Side-chain substitutions in a minibinder against a PIN family toxin

The target was the PIN family toxin component of a toxin-antitoxin system.

Target sequence: MRIVLDTNAVVSALVWGGTPFKLVQAAVDGDLVLCTSPALLTELREVLTRGHLASRLEQRRSSVEEALLLYGALTIAVSPLSVPRVVPSDAEDDHVIAAAVAAEAVFLVSGDRHLLALGNHQGVRIVTPAEAVRLIAVG

Starting binder sequence: NEEDREVARAILRFKILLHGDPTEEELEYFLDYFSEMIDNPSVSDNMREVLIVARDRVLEALEEKRSQ

The two are predicted to dock like this:
Amino acid sequence: MRIVLDTNAVVSALVWGGTPFKLVQAAVDGDLVLCTSPALLTELREVLTRGHLASRLEQRRSSVEEALLLYGALTIAVSPLSVPRVVPSDAEDDHVIAAAVAAEAVFLVSGDRHLLALGNHQGVRIVTPAEAVRLIAVG
Amino acid sequence: NEEDREVARAILRFKILLHGDPTEEELEYFLDYFSEMIDNPSVSDNMREVLIVARDRVLEALEEKRSQ
Repeated sequence: MRIVLDTNAVVSALVWGGTPFKLVQAAVDGDLVLCTSPALLTELREVLTRGHLASRLEQRRSSVEEALLLYGALTIAVSPLSVPRVVPSDAEDDHVIAAAVAAEAVFLVSGDRHLLALGNHQGVRIVTPAEAVRLIAVG
Repeated sequence: NEEDREVARAILRFKILLHGDPTEEELEYFLDYFSEMIDNPSVSDNMREVLIVARDRVLEALEEKRSQ
């Protein structure tokens, strides 16, 4: 199954080891496929280079460049043909939706209330990280 | 590329393992794998540099475990 994480979920997984980290672990184990796009990777780089996040990675004996390289290599990149306006309040949300649609993802994983309010967009189900972890466990 | 993806998975699996208490046998597996992949021409130059760092971290962990 293919899944897309929004940038905040990726940061939580890679920097803080939050609930979204379980989705990265599942991808590492081969239980799911994480998808991304060039726009999402660009946003991830911009966010991770903020001083306190870069310093946090260094404390864990890592770097922004290492994290980007490993995450980029772990994921399958898709290139959306277009990025329609879907979320009026945030153009970056439009990029994650476009990536999820292009990837034919089962889940778009986000904690953002505006994305979650869409519920389902073109067959992509929008869920929280906790919900996604529960659903892939099939308990 | 596919080789870089498999190498990235192995490096990430090793990083996850380090948060636990890896056995000497587990560390030796990663040492052998990373050493082999460093010489693999299908691995990109950027990923090879990360592999070298990972191998050095495995050696560090092995030294620590063997001194306990």

All structures and outcomes described here were computed predictions, and none was confirmed by experiment.

1. Against the target, A8S+R9S made for a worse predicted binder than the starting design, which remained the baseline. In the binder's first helix, Ser8 added a hydrogen bond to the backbone of target Leu70, but Ser9 lost arginine's bond to the backbone of target Val28 and only grazed Leu74. A new salt bridge between binder Arg13 and target Asp29 evidently did not compensate. Either serine could have been responsible.

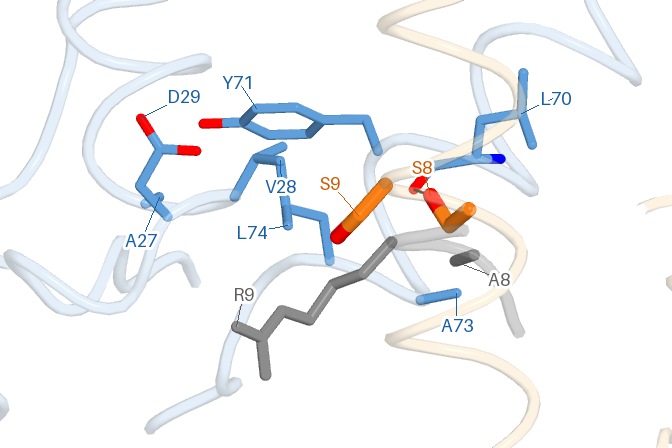
A8S+R9S near target Val28, Leu70 and Leu74, with old side chains in gray, new ones in orange and target residues in blue. Here and below, any dashes link polar atoms that lie close in one sampled model; the description keeps to bonds found in a majority of the models.

2. In the presence of R5K, predicted binding appeared essentially unaffected. Arg5, in the binder's first helix, had rested against target Ala73, Leu74 and Ile76, whereas lysine only brushed Ala73 and Thr75. Binder Ala8 also lost contact with target Ala73. These contacts seemed to contribute little, and the baseline was retained.

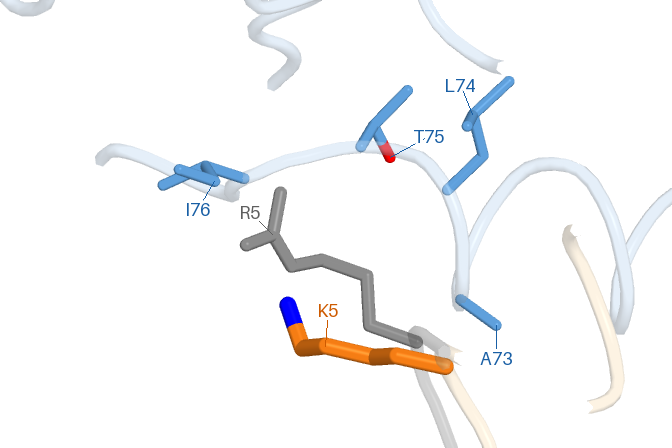
R5K beside target Ala73, Leu74, Thr75 and Ile76.

3. According to the prediction, the R13A+E60H candidate bound far worse than the baseline. Alanine could not make the hydrogen bond that binder Arg13 had donated to the backbone of target Val28, and it kept little of the packing there. In the binder's third helix, His60 gave up glutamate's salt bridge with target Arg61. The binder shifted and its Val50 left target Leu69, suggesting that one or both polar links had helped hold it in position.

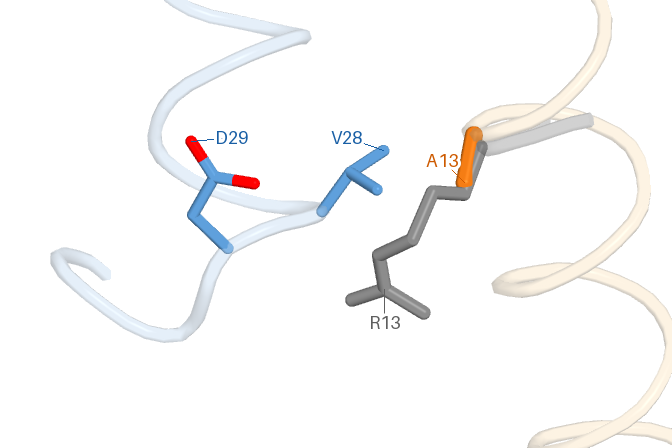
R13A beside target Val28 and Asp29.

4. R5Y+A8I was strongly unfavorable for predicted binding. The candidate could not be placed reliably on the target, so its contacts were unknown. Binder Ala8 had sat against target Leu70 and Ala73, where a branched isoleucine may have been too bulky, although the tyrosine at position 5 could also have interfered.

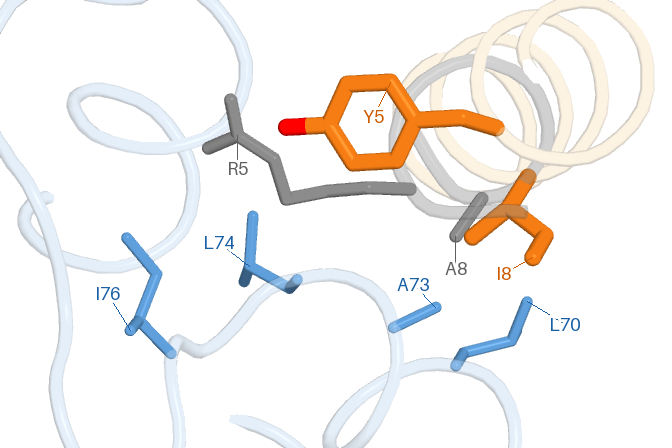
R5Y+A8I with target Leu70, Ala73, Leu74 and Ile76.

5. The R5M+R9K candidate gained predicted affinity and became the baseline. Binder Met5 lay against target Ala73, while binder Lys9 lay along target Val28 and Leu74 without arginine's backbone hydrogen bond. Both side chains offered flexible nonpolar stretches suited to this surface. The contacts did not explain the gain, however, since binder Ala8 also parted from target Ala73, and binder Leu12 from target Leu70 and Leu74.

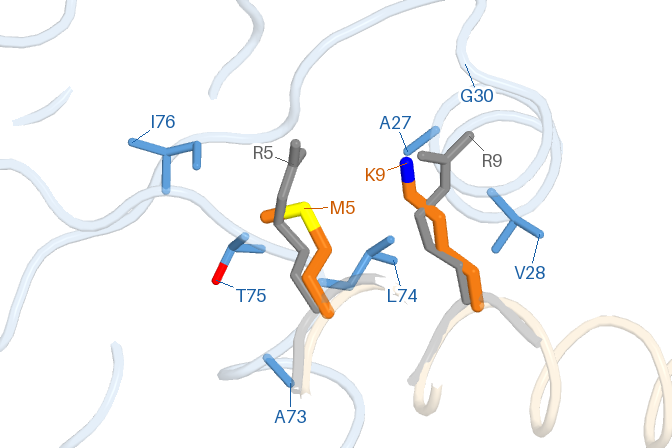
R5M+R9K near target Val28, Ala73, Leu74 and Ile76.

6. With L12Y, predicted binding improved. In the baseline, Leu12 of the binder's first helix had reached only target Val28. The larger tyrosine met target Phe21, Val24, Val28, Leu70 and Leu74, and formed a hydrogen bond to the backbone of Tyr71. Its ring probably filled a hydrophobic hollow between two target helices while its hydroxyl found a polar partner. This substitution was carried forward.

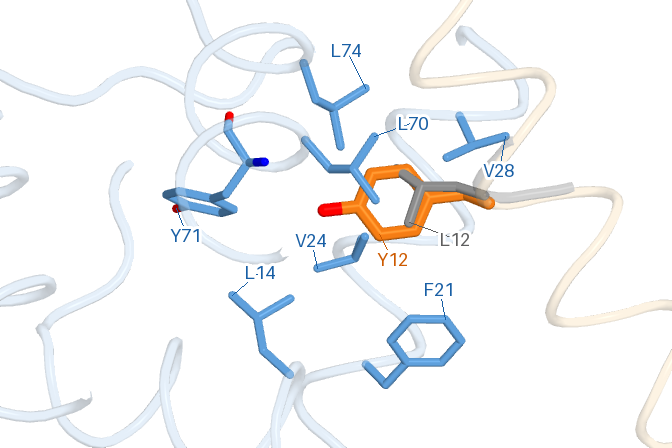
L12Y among target Phe21, Val24, Val28, Leu70, Tyr71 and Leu74.

7. A8D+M47F made for a far worse binder in the prediction, with no dependable arrangement on the target. Binder Ala8 had touched target Leu70, and Met47, in the binder's third helix, had covered target Leu69 and Leu70. Burying a charged aspartate against leucine would be costly, and a rigid phenylalanine might not fit where methionine could bend. The two effects could not be separated.

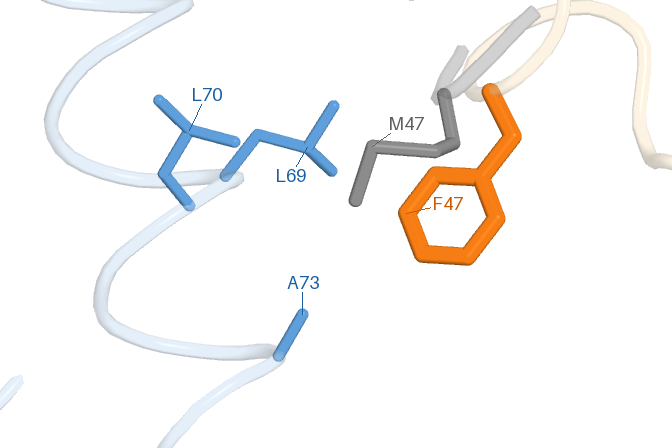
M47F laid onto the earlier design's pose, near target Leu69, Leu70 and Ala73.

8. In the presence of D39A, modelled binding appeared about the same. Position 39 lay in the binder's second helix, and neither aspartate nor alanine made lasting contact with the target, which probably accounted for the tolerance. Binder Met5 slipped off target Ala73 without evident cost. The baseline kept Asp39.

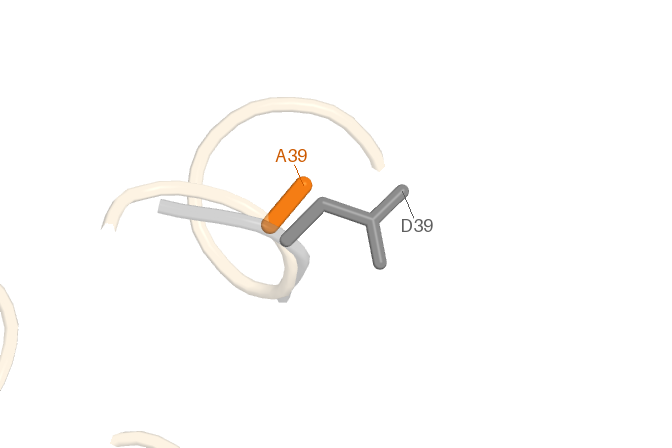
D39A, with no target residue close enough to be drawn.

9. According to the prediction, the Y12Q+E60R candidate bound far worse than the baseline, and its position on the target was uncertain. Glutamine lacked the ring with which binder Tyr12 had filled the hydrophobic hollow. At binder position 60, arginine replaced the acidic partner of target Arg61 with a like charge. Either change offered a plausible cause.

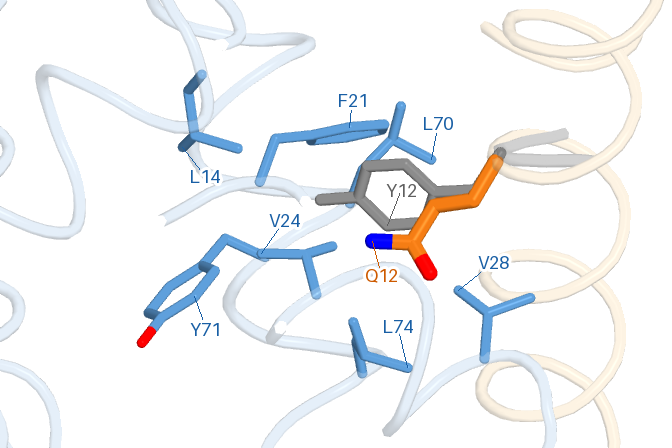
Y12Q laid onto the earlier design's pose, among target Phe21, Val24, Val28, Leu70, Tyr71 and Leu74.

10. I11F+R13L was strongly unfavorable for computed binding and yielded no trustworthy complex. Binder Ile11 had leaned on target Leu70, where phenylalanine may have caused crowding. Leucine could not reproduce the hydrogen bond from binder Arg13 to the backbone of target Val28. As in candidate 3, however, the arginine was removed alongside another substitution, so its own contribution remained unresolved.

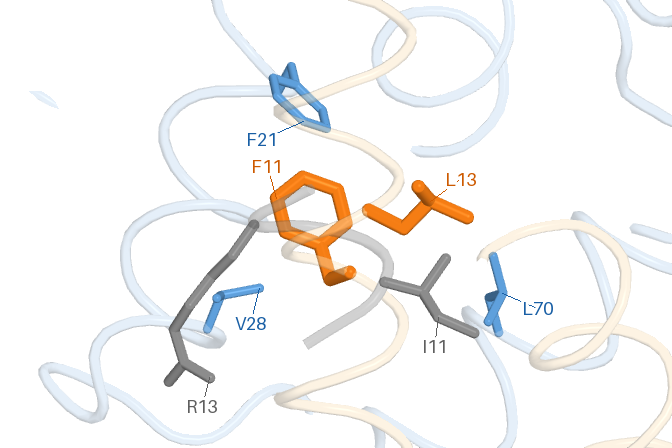
I11F+R13L laid onto the earlier design's pose, near target Phe21, Val28 and Leu70.

11. The A8I+I16T candidate lost a great deal of predicted affinity and could not be positioned with confidence. Binder Ile16 had contacted target Phe21 and Gln25, and threonine offered less nonpolar surface. Isoleucine at binder position 8 had now accompanied a large loss with two different partners, which suggested, without proving, that there was little room beside target Leu70.

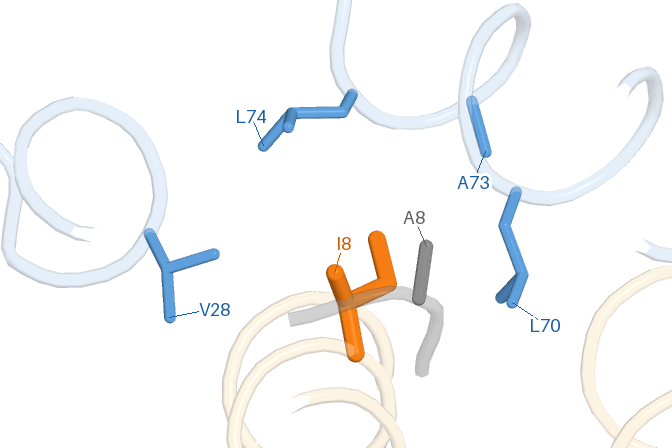
A8I with target Val28, Leu70, Ala73 and Leu74.

12. With Y12L+E60D, predicted binding deteriorated sharply. Binder Asp60 preserved the salt bridge with target Arg61, but binder Leu12 again reached only target Val28, losing the rest of the hollow and the bond to the Tyr71 backbone. Taken with candidate 6, this pointed to the loss of tyrosine as a cause, although the shorter acid may have added to the cost.

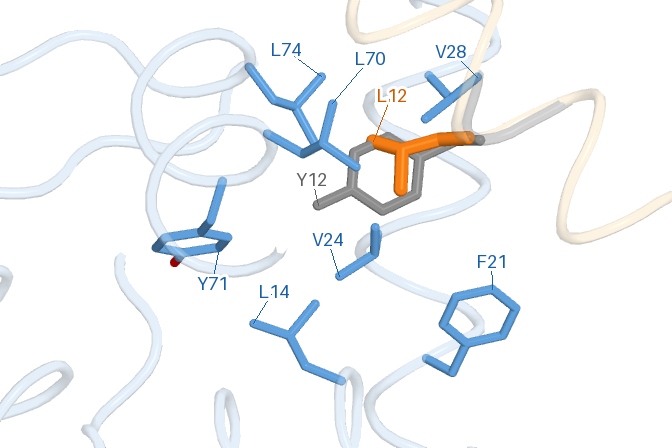
Y12L among target Phe21, Val24, Val28, Leu70, Tyr71 and Leu74.

13. Against the target, I16Y+N46V made for a far worse predicted binder. Binder Tyr16 still met target Phe21 but no longer Gln25, while Val46, in the binder's third helix, touched target Leu69 as asparagine had. These modest contact changes did not explain so large a loss. The bulk of tyrosine or the poor fit of valine in a helix may have mattered.

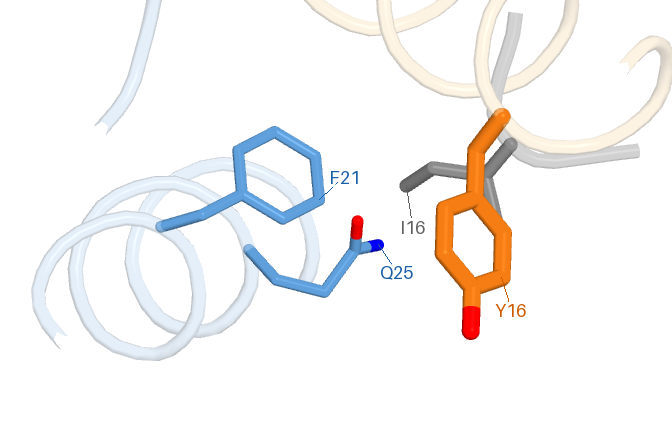
I16Y beside target Phe21 and Gln25.

14. In the presence of K15E+I16S, predicted binding appeared largely unaffected, and the baseline stood. The salt bridge from binder Lys15 to target Glu66 gave way to two neighboring negative charges, and binder Ser16 scarcely reached target Phe21 and Gln25. The contacts alone would have suggested a loss, so neither original interaction seemed essential. Tolerance of serine here also cast further suspicion on A8I in candidate 11.

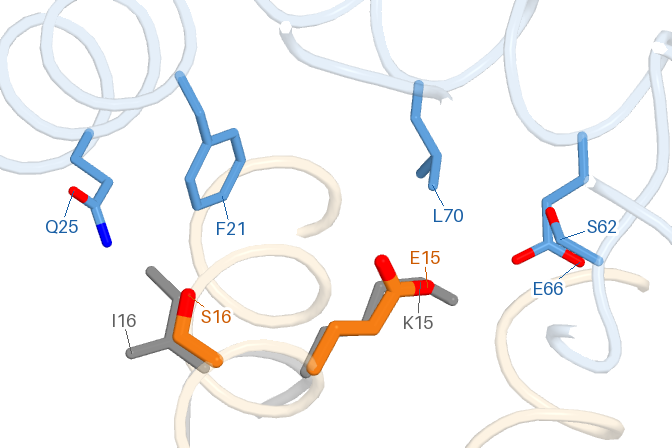
K15E+I16S near target Phe21, Gln25 and Glu66.

15. According to the prediction, the V53K+A54Y candidate bound better than the baseline. Neither Val53 nor Ala54, in the binder's third helix, had made steady contact with the target. Lys53 now formed a salt bridge with target Glu66 and a hydrogen bond to the backbone of target Arg61, while binder Tyr54 lay against Glu66 and hydrogen-bonded to it. The longer side chains apparently extended the interface over this polar patch. Their separate contributions were unknown, and both were carried forward.

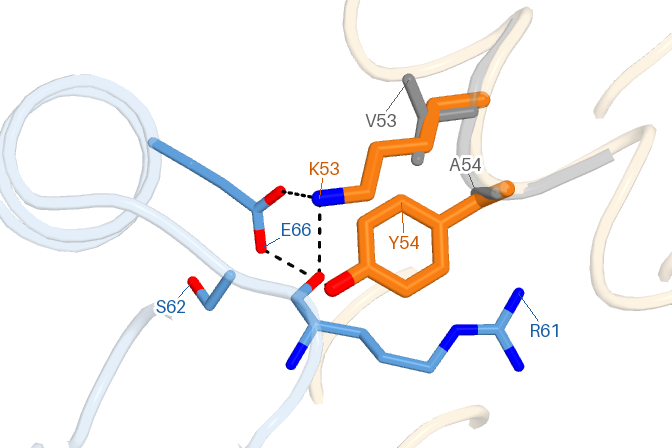
V53K+A54Y beside target Arg61, Ser62 and Glu66.

16. M5S+I16N was roughly neutral for predicted binding and was not adopted. In the new baseline, binder Met5 lay against target Ala73, Leu74 and Ile76, whereas serine made a hydrogen bond to the Ala73 backbone. Binder Asn16 likewise exchanged nonpolar contacts for a hydrogen bond to target Gln25. Elsewhere, binder Arg57 settled against target Arg61, and binder Val50 left target Leu69. The changes may have balanced, or each may have mattered little.

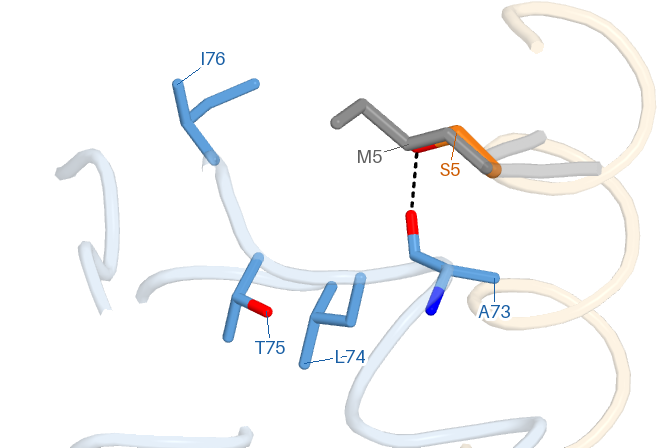
M5S beside target Ala73, Leu74, Thr75 and Ile76.

17. The M5R+R13K candidate kept about the same predicted affinity, leaving the baseline unchanged. Binder Arg5 covered target Ala73, Leu74 and Ile76 as methionine had. Binder Lys13 stayed against target Val28 but lost the backbone hydrogen bond, which suggested that a long, basic side chain could serve there without it.

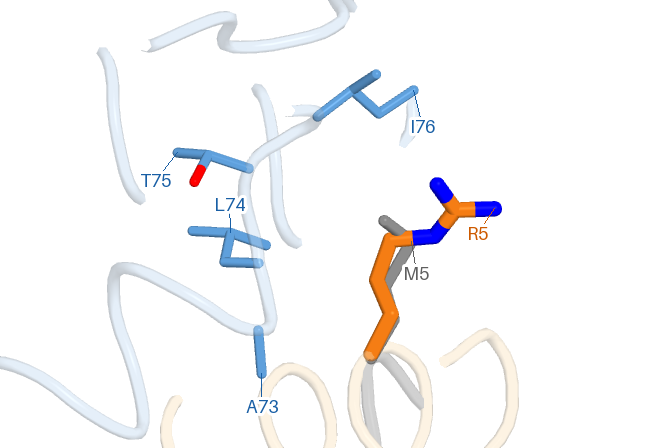
M5R beside target Ala73, Leu74, Thr75 and Ile76.

The best design overall was candidate 15, which carried R5M+R9K+L12Y+V53K+A54Y. It was predicted to bind far better than the starting design, and its interface was modelled with confidence.

Final binder sequence: NEEDMEVAKAIYRFKILLHGDPTEEELEYFLDYFSEMIDNPSVSDNMREVLIKYRDRVLEALEEKRSQ

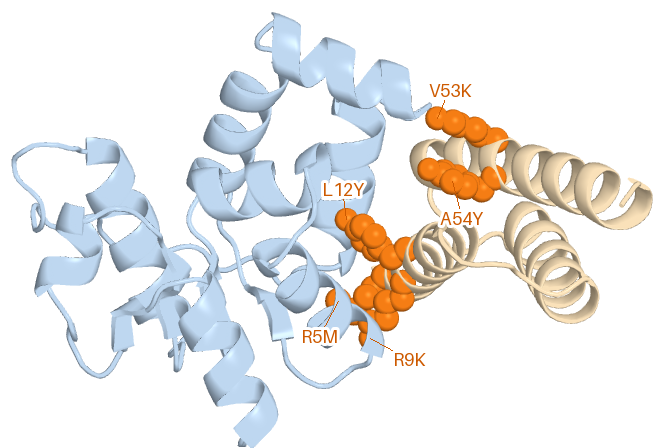
The whole final complex, with the target in pale blue, the binder in pale orange and the side chains that differ from the start as orange spheres.

The predictions favored a binder that covered the target's hydrophobic surface with its first helix and engaged target Arg61 and Glu66 with its third. The clearest preference was for tyrosine at binder position 12, with its ring among target Phe21, Val24, Val28, Leu70 and Leu74 and its hydroxyl at the Tyr71 backbone. Around it, the favored binder had a small alanine at 8, long basic side chains at 9 and 13 beside target Val28, and nonpolar residues at 11, 47 and 50 over target Leu69 and Leu70. At the polar patch, the predictions favored binder Lys53 and Tyr54 together, with an acid retained at 60.

Binder position 5 accepted varied side chains, position 16 accepted serine or asparagine, and position 15 tolerated a charge reversal in the one pairing tried. The changes to avoid, all inferred from paired substitutions, were a bulky or charged residue at 8, aromatic rings at 11, 16 or 47, valine at 46, nonpolar replacements at 13 and loss of the acid at 60. The best-supported caution from the predictions was against giving up the tyrosine at 12.